Mutating a minibinder against a glutaredoxin family protein

The site on this glutaredoxin family protein poses a mixed chemical problem. A phenylalanine and a tryptophan sit side by side among acidic and basic side chains and open stretches of backbone, so a binder has to cover greasy surface without stranding the polar groups around it.

Target sequence: MAIPDVVLLTKADCHLCTEARAAVERVTKSLGVQWTEQRIDSDPQLQERFAEEIPVVLVNGIQRDFWKIDEERLTRTLKKVLES

Starting binder, 63 residues in three helices: SIRDIIEEHAREYPSLSSEEFNESAARLFDRLAREARDGRERRAAVRLRDRVERRIAAIRADD

Co-folded model of the target and the binder:
């Protein structure tokens, strides 16, 4: 059984991040999966890659969504990892 | 800034689905590129539009 590594990339002063946290929490709680938040504010490489797309959802290091999180798609992605 | 534009877009259209929001943001950046006052501003808007479209395509490919 594979355990997904779910990370939400965020930054300061981010209205969309508030909504993204709630969406990720709802999905992961429903599946019994843990998640973590990673602020990018002090990480220049993450800022260069992701700043304009924050918030970003990574699953096993792959970007699966950004800005407004699609809960149905994230659920499908995480179920596939759990079933693998 | 571009980030501020995305935040304001989100506030203006709170009921959009994730896919609808991304598509409307791509159209917004396309319009900004067409209305840009100088080449630097236009190139920045085009780069963001292209980045968004590539990411939308990549996400859909994983479906």
């Amino acid at each position: 059984m594979a355990i997904p590594d779910v990370v939400l990339l965020t930054k300061a002063d981010c209205h969309l991040c508030t909504e993204a946290r709630a969406a990720v929490e709802r999905v992961t709680k429903s599946l019994g999966v843990q998640w973590t938040e990673q602020r990018i504010d002090s990480d220049p490489q993450l800022q260069e890659r992701f700043a304009e797309e924050i918030p970003v959802v990574l699953v096993n290091g792959i970007q699966r969504d950004f800005w407004k999180i699609d809960e149905e798609r994230l659920t499908r992605t995480l179920k596939k990892v759990l079933e693998s | 800034s571009i980030r501020d534009i995305i935040e304001e877009h989100a506030r203006e259209y709170p009921s959009l689905s994730s896919e609808e929001f991304n598509e409307s943001a791509a159209r917004l950046f396309d319009r900004l590129a067409r209305e840009a006052r100088d080449g630097r501003e236009r190139r920045a808007a085009v780069r963001l539009r292209d980045r968004v479209e590539r990411r939308i395509a990549a996400i859909r490919a994983d479906d």

All structures and binding effects here are computed predictions, however plausible, and none is measured. Mutations are always in the binder, and each mutant is compared with the baseline, the best design so far.

Mutant 1 changes Ile6 to Leu, Asn22 to Ile and Asp63 to Glu. Ile6 in helix 1 rests on target Trp67, Asn22 in helix 2 grazes it, and the terminal Asp63 brushes target Arg76 and Lys80. For binding, the set is predicted to be beneficial, and it becomes the baseline. Leu6 keeps the tryptophan contact, Ile22 has no steady partner, and Glu63 forms a salt bridge with target Arg73. The longer acid's reach may help, though its share is not isolated.

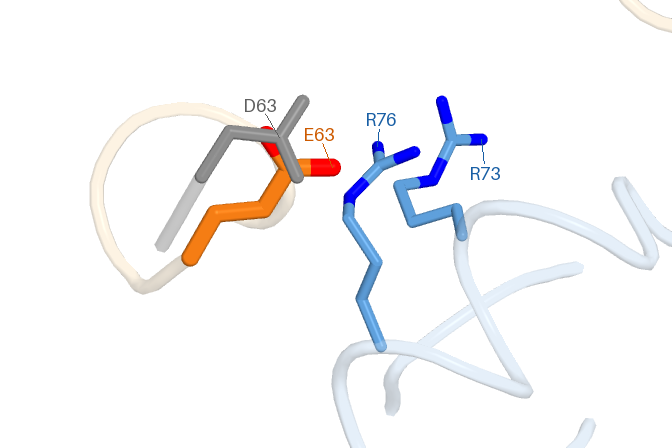
Asp63 to Glu near target Arg73 and Arg76, with the old side chain gray, the new one orange and target residues blue. These views use one predicted model apiece and draw its polar contacts as dashes; the text follows the consensus of the predictions, so the two can differ.

Mutant 2 changes Arg11 to Asn, Ile56 to Met and Glu63 to Lys. The old residues touch target His15, Phe66 and Arg73, respectively. The computed result is a large regression from the baseline. None of the replacements holds a steady contact. Putting a positive charge where an acid paired with arginine is a likely contributor.

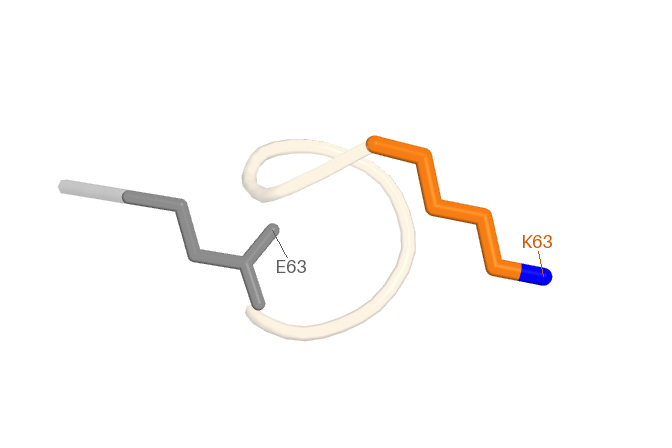
Glu63 to Lys, with the old binder laid onto the new pose.

Mutant 3 changes Phe21 to Trp and Val52 to Arg. Phe21 in helix 2 lies against target Leu16, Trp67 and Lys68, and Val52 in helix 3 against target Phe66 and Trp67. Much weaker binding is computed. No reliable bound arrangement emerges, perhaps because the bulkier residues crowd the aromatic patch.

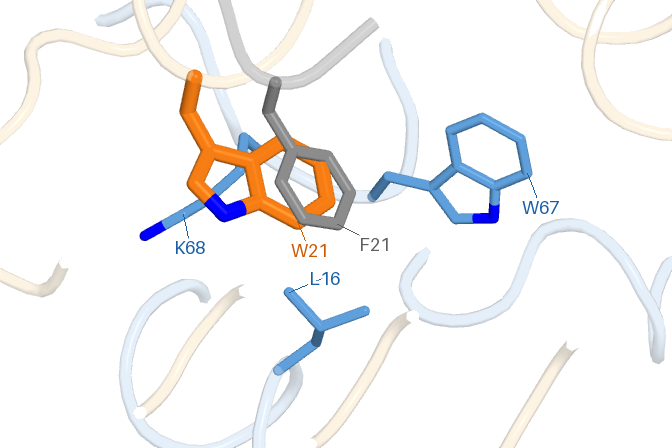
Phe21 to Trp, with target Leu16, Trp67 and Lys68.

Mutant 4 combines Leu16 to Ala, Phe21 to Trp and Ile56 to Thr. The backbone of binder loop residue Leu16 hydrogen-bonds to target Lys68, while Phe21 and Ile56 cover the aromatic patch. Carrying these, the design is expected to bind far more weakly. Trp21 keeps the phenylalanine's partners, but Ala16 and Thr56 only skim theirs. Looser packing may be responsible.

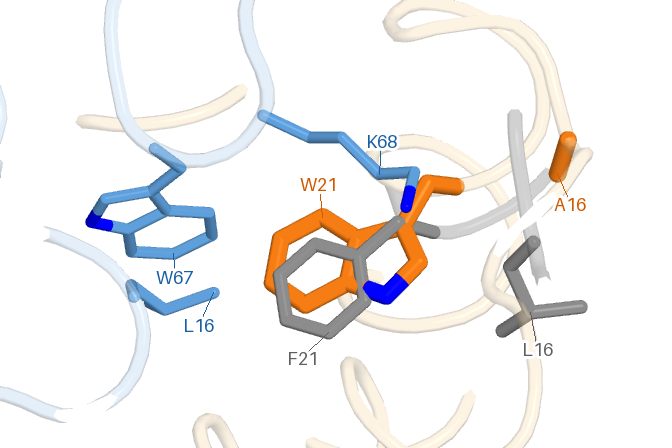
Phe21 to Trp and Leu16 to Ala, with target Leu16, Trp67 and Lys68.

Mutant 5 changes only Arg3 to Gln, in helix 1. Arg3 hydrogen-bonds to the backbone of target Ile54, close to the like charge of target Lys11. Predicted binding worsens sharply. Gln3 keeps that bond, but binder Ala10 and Phe21 leave target Leu16, and Arg11 leaves target His15. This version of the binder may depend on arginine to stay seated.

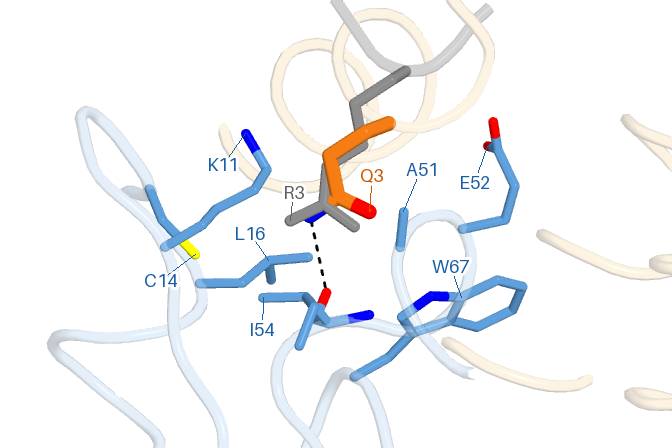
Arg3 to Gln, with target Lys11, Glu52 and Ile54 among its neighbours.

Mutant 6 changes Glu7 to Tyr, Arg11 to Val and Arg55 to Met. In helix 1, Glu7 hydrogen-bonds to the backbone of target His15 and Leu16, and Arg11 touches that histidine. Arg55 in helix 3 pairs with target Glu53. The mutations severely compromise predicted affinity. The binder finds no convincing placement, plausibly for want of those polar anchors.

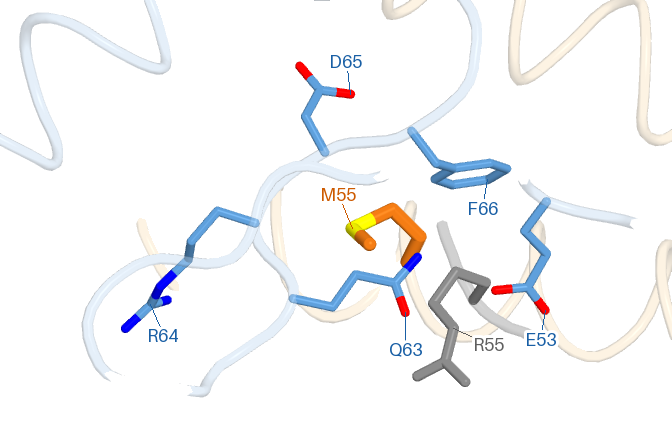
Arg55 to Met, with target Glu53, Gln63 and Phe66.

Mutant 7 changes Glu7 to Ser, Ala10 to Ser and Arg11 to His, all facing the target stretch from Cys14 to Leu16. For binding, this is modelled as very harmful. The complex is too uncertain to assign contacts. Serine is probably too short to replace the glutamate's backbone bonds.

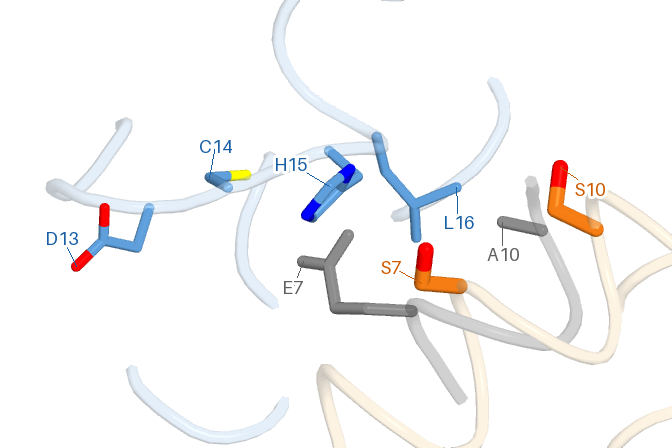
Glu7 to Ser and Ala10 to Ser, with target Asp13 through Leu16.

Mutant 8 changes Ala10 to His and Val52 to Ala. Ala10 touches target Leu16, and Val52 the aromatic pair. The prediction is an improvement on the baseline, and both mutations carry forward. His10 keeps the leucine contact and hydrogen-bonds to target Glu19. Ala52 only grazes target Trp67, while Ile22 settles onto both rings. The new bond, the repacking or both could be responsible.

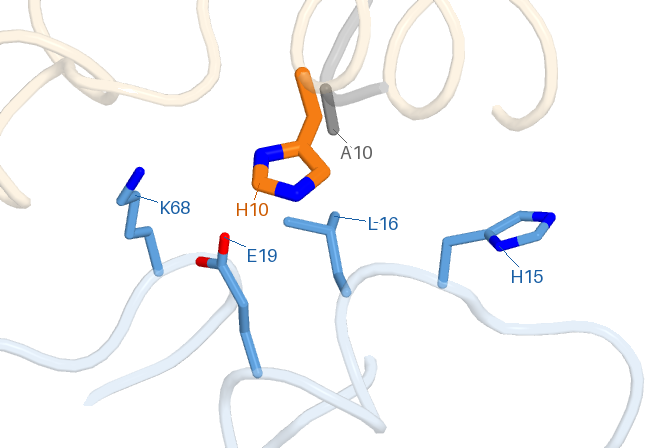
Ala10 to His, with target His15, Leu16, Glu19 and Lys68.

Mutant 9 changes Arg3 to Gln, Leu48 to Met and Asp62 to Ala. Arg3 bonds to target Ile54, Leu48 in helix 3 leans on target Glu52, and Asp62 has no steady partner. Weaker binding is computed. Gln3 trades the backbone bond for contact with target Lys11, and Met48 adds target Trp67. These contacts do not single out a cause.

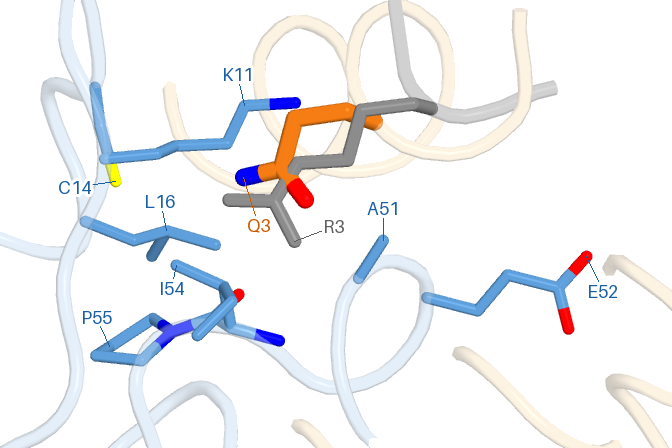
Arg3 to Gln, with target Lys11, Cys14 and Ile54.

Mutant 10 changes Arg3 to Leu, His10 to Arg and Glu63 to Asp. Arg3 and His10 bond to target Ile54 and Glu19, respectively, while Glu63 now only brushes target Arg73. With these, the binder is expected to be weaker than the baseline. Leu3 loses the bond. Arg10 pairs with target Glu19 but sits near target Lys68, which loses its bonds to the binder's loop. Charge repulsion may offset the new salt bridge.

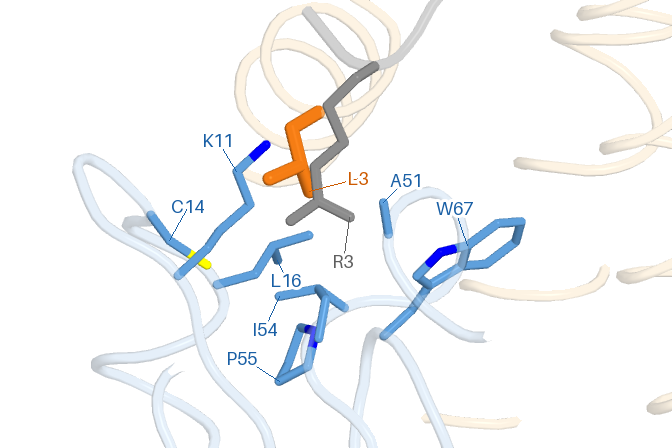
Arg3 to Leu, with target Lys11, Cys14 and Ile54.

Mutant 11 changes only Leu6 to Val. Leu6 spans target Leu16 and Trp67. Modelled binding worsens. Val6 reaches only the tryptophan, which suggests that a longer side chain is needed to join the two hydrophobic surfaces.

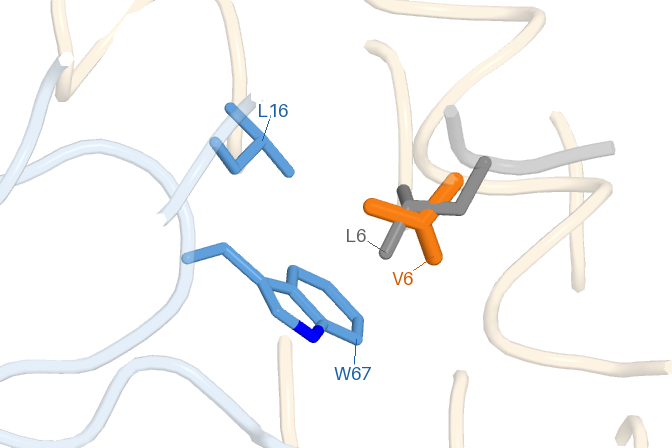
Leu6 to Val, with target Leu16 and Trp67.

Mutant 12 changes Leu16 to Ile, Ala52 to Leu and Glu63 to Tyr. Binder Leu16 bonds through its backbone to target Lys68, and the others lightly touch target Trp67 and Arg73. The mutations greatly reduce predicted affinity. No dependable complex results. As in mutant 3, bulk at position 52 is a suspect, but neither mutant isolates it.

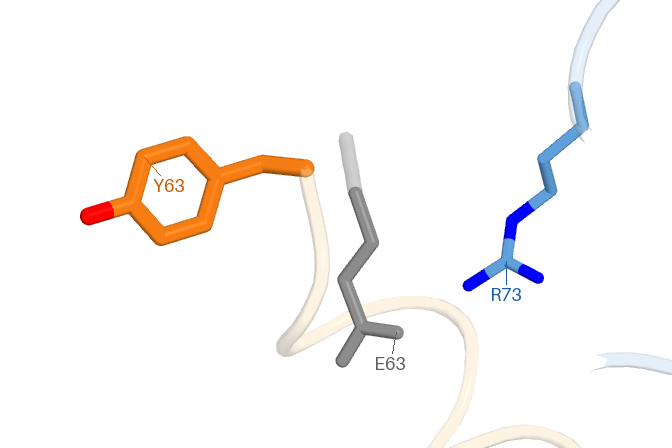
Glu63 to Tyr, with target Arg73.

Mutant 13 changes Arg3 to Lys, Leu48 to Ala and Arg55 to Gly. Arg3 and Leu48 meet target Ile54 and Glu52, and Arg55 now pairs with target Asp65 while lying on target Phe66. The predicted effect on binding is very harmful. Lys3 bonds instead to the backbone of target Asp13, and Ala48 and Gly55 hardly reach the target. Beyond removing a salt bridge, glycine may loosen helix 3.

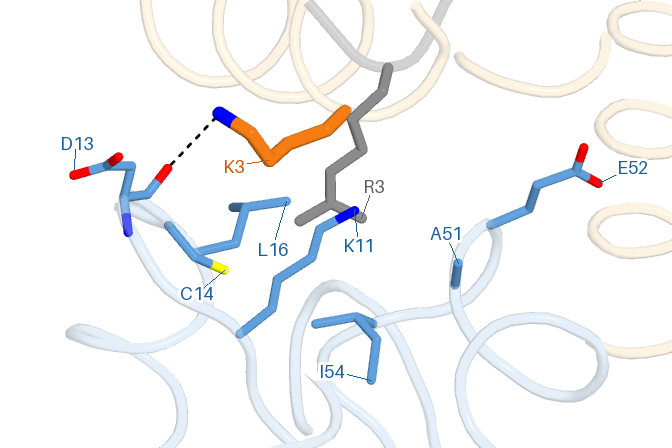
Arg3 to Lys, with target Lys11, Asp13 and Ile54.

Mutant 14 changes Arg11 to Tyr, Ile22 to Met and Arg55 to Asp. Arg11 skims target His15, Ile22 covers the aromatic pair, and Arg55 bridges to target Asp65. Computed binding falls far below the baseline. The binder has no well-defined position, possibly because Asp55 would face another acid.

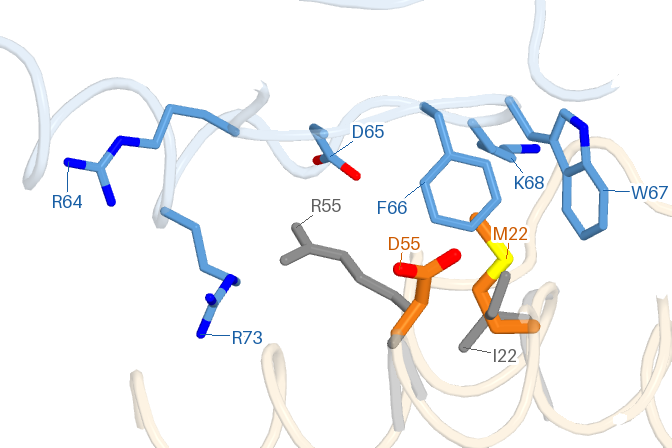
Arg55 to Asp and Ile22 to Met, laid onto the earlier design's pose, with target Asp65, Phe66 and Trp67.

Mutant 15 changes Ile2 to Leu, at a helix 1 position with no steady target contact. Essentially unaltered binding is computed, and the baseline stays. Leu2 also lacks a partner, which probably explains the indifference.

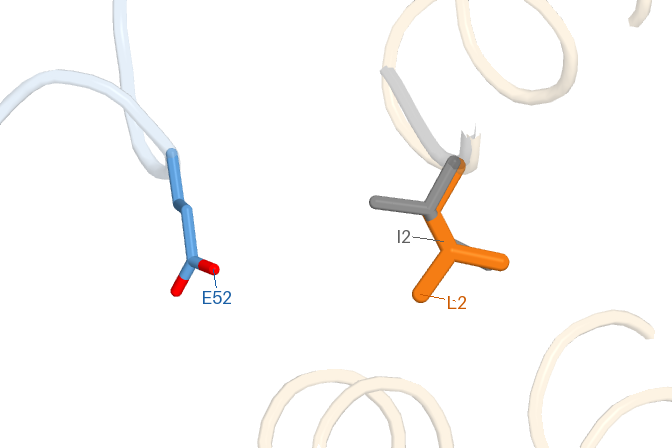
Ile2 to Leu, with target Glu52.

Mutant 16 repeats Arg3 to Gln alone on the current baseline, where Arg3 still bonds to target Ile54. The design is expected to bind about as well, and arginine stays. Gln3 makes only glancing contacts, and Leu6 leaves target Leu16. The contrast with mutant 5 suggests that context matters: His10 may now help hold helix 1 in place.

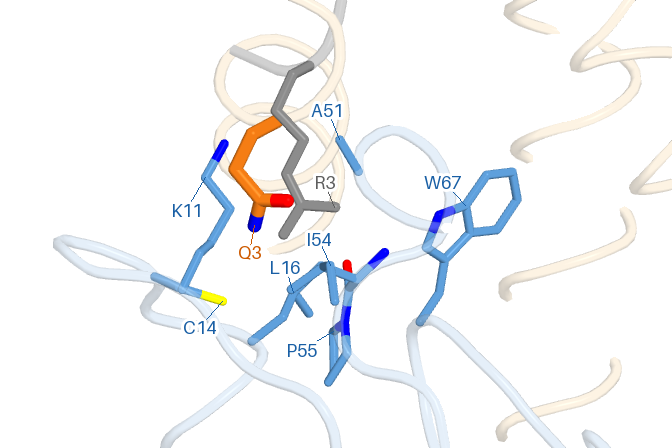
Arg3 to Gln, with target Lys11, Cys14, Leu16 and Ile54.

Mutant 17 changes Glu7 to Leu, Arg51 to Ser and Arg55 to Asn. Glu7 grips the target backbone, while the helix 3 arginines pair with target Glu53 and Asp65. Predicted binding worsens greatly. Leu7 merely rests on target His15, and Ser51 and Asn55 hydrogen-bond to target Glu53 and Gln63. Neutral residues seem poor substitutes for this set of charges.

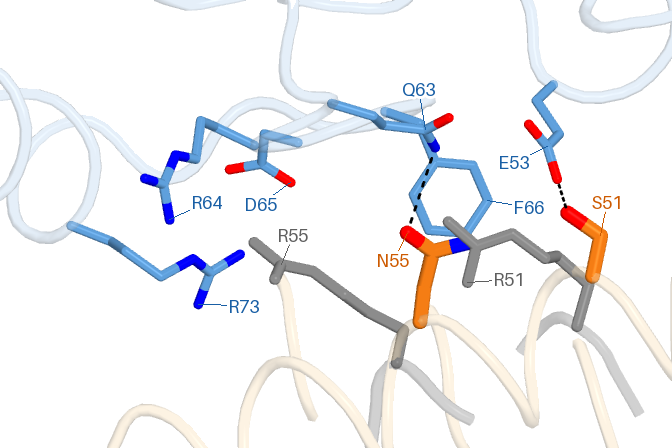
Arg55 to Asn and Arg51 to Ser, with target Glu53, Gln63 and Asp65.

Mutant 18 changes Glu7 to Trp and Arg51 to Tyr. Glu7 bonds to target His15 and Leu16, and Arg51 engages target Glu53, Gln63 and Phe66. The pair badly compromises modelled affinity. Trp7 touches only the histidine, and Tyr51 keeps its neighbours but cannot form a salt bridge. Aromatic packing apparently fails to repay the lost polar bonds.

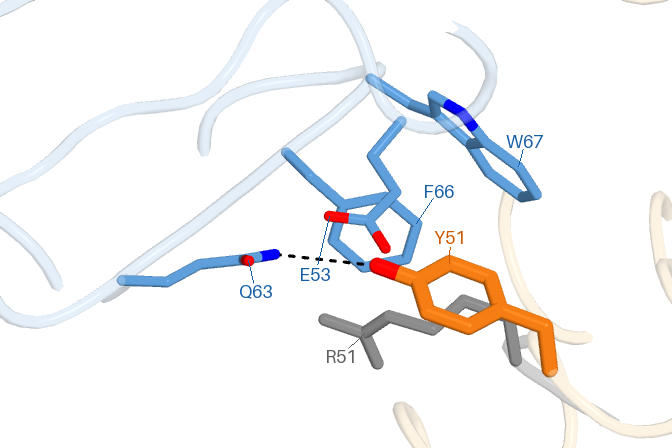
Arg51 to Tyr, with target Glu53, Gln63, Phe66 and Trp67.

Mutant 19 changes only Leu48 to Met, where leucine rests on target Glu52. For binding, this is predicted to be beneficial, and it is kept. Met48 also reaches target Trp67, and Arg3 gains a bond to the backbone of target Glu52. The flexible thioether probably suits the indole ring. The loss in mutant 9 therefore seems to come from Asp62 to Ala or from the combination.

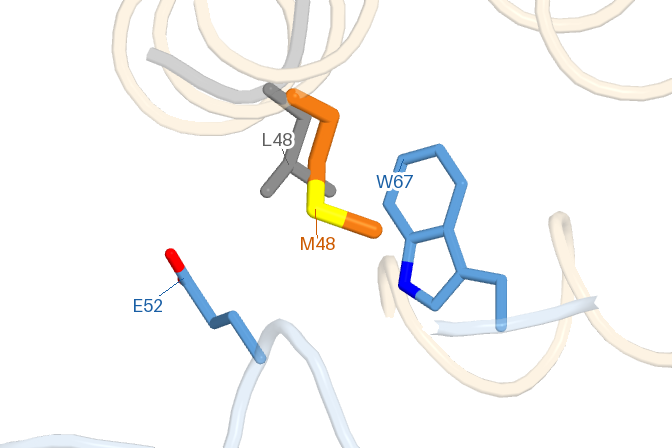
Leu48 to Met, with target Glu52 and Trp67.

Mutant 19 is the best design overall and is predicted to bind far better than the start. It carries Ile6 to Leu, Ala10 to His, Asn22 to Ile, Leu48 to Met, Val52 to Ala and Asp63 to Glu.

Final sequence: SIRDILEEHHREYPSLSSEEFIESAARLFDRLAREARDGRERRAAVRMRDRAERRIAAIRADE

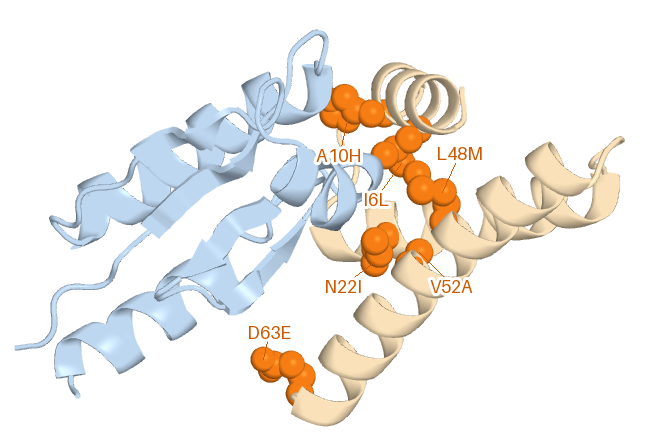
The final complex, with the target pale blue, the binder pale orange and the changed side chains as orange spheres.

The predictions favor a hydrophobic cover over target Phe66 and Trp67, built from binder Leu6, Phe21, Ile22 and Met48 around a small Ala52. Single mutations support leucine over valine at 6 and methionine over leucine at 48. Around this cover they favor matched polar partners: Glu7 for the backbone of target His15 and Leu16, His10 for target Glu19, Arg51 and Arg55 for target Glu53 and Asp65, and acids at 62 and 63 for target Arg73. The binder's loop backbone holds target Lys68, and arginine is the safest choice at 3, though its importance varies with context. The predictions disfavor replacing Glu7, enlarging positions 21 or 52, and reversing the charge at 55 or 63, although these warnings all rest on combined mutations.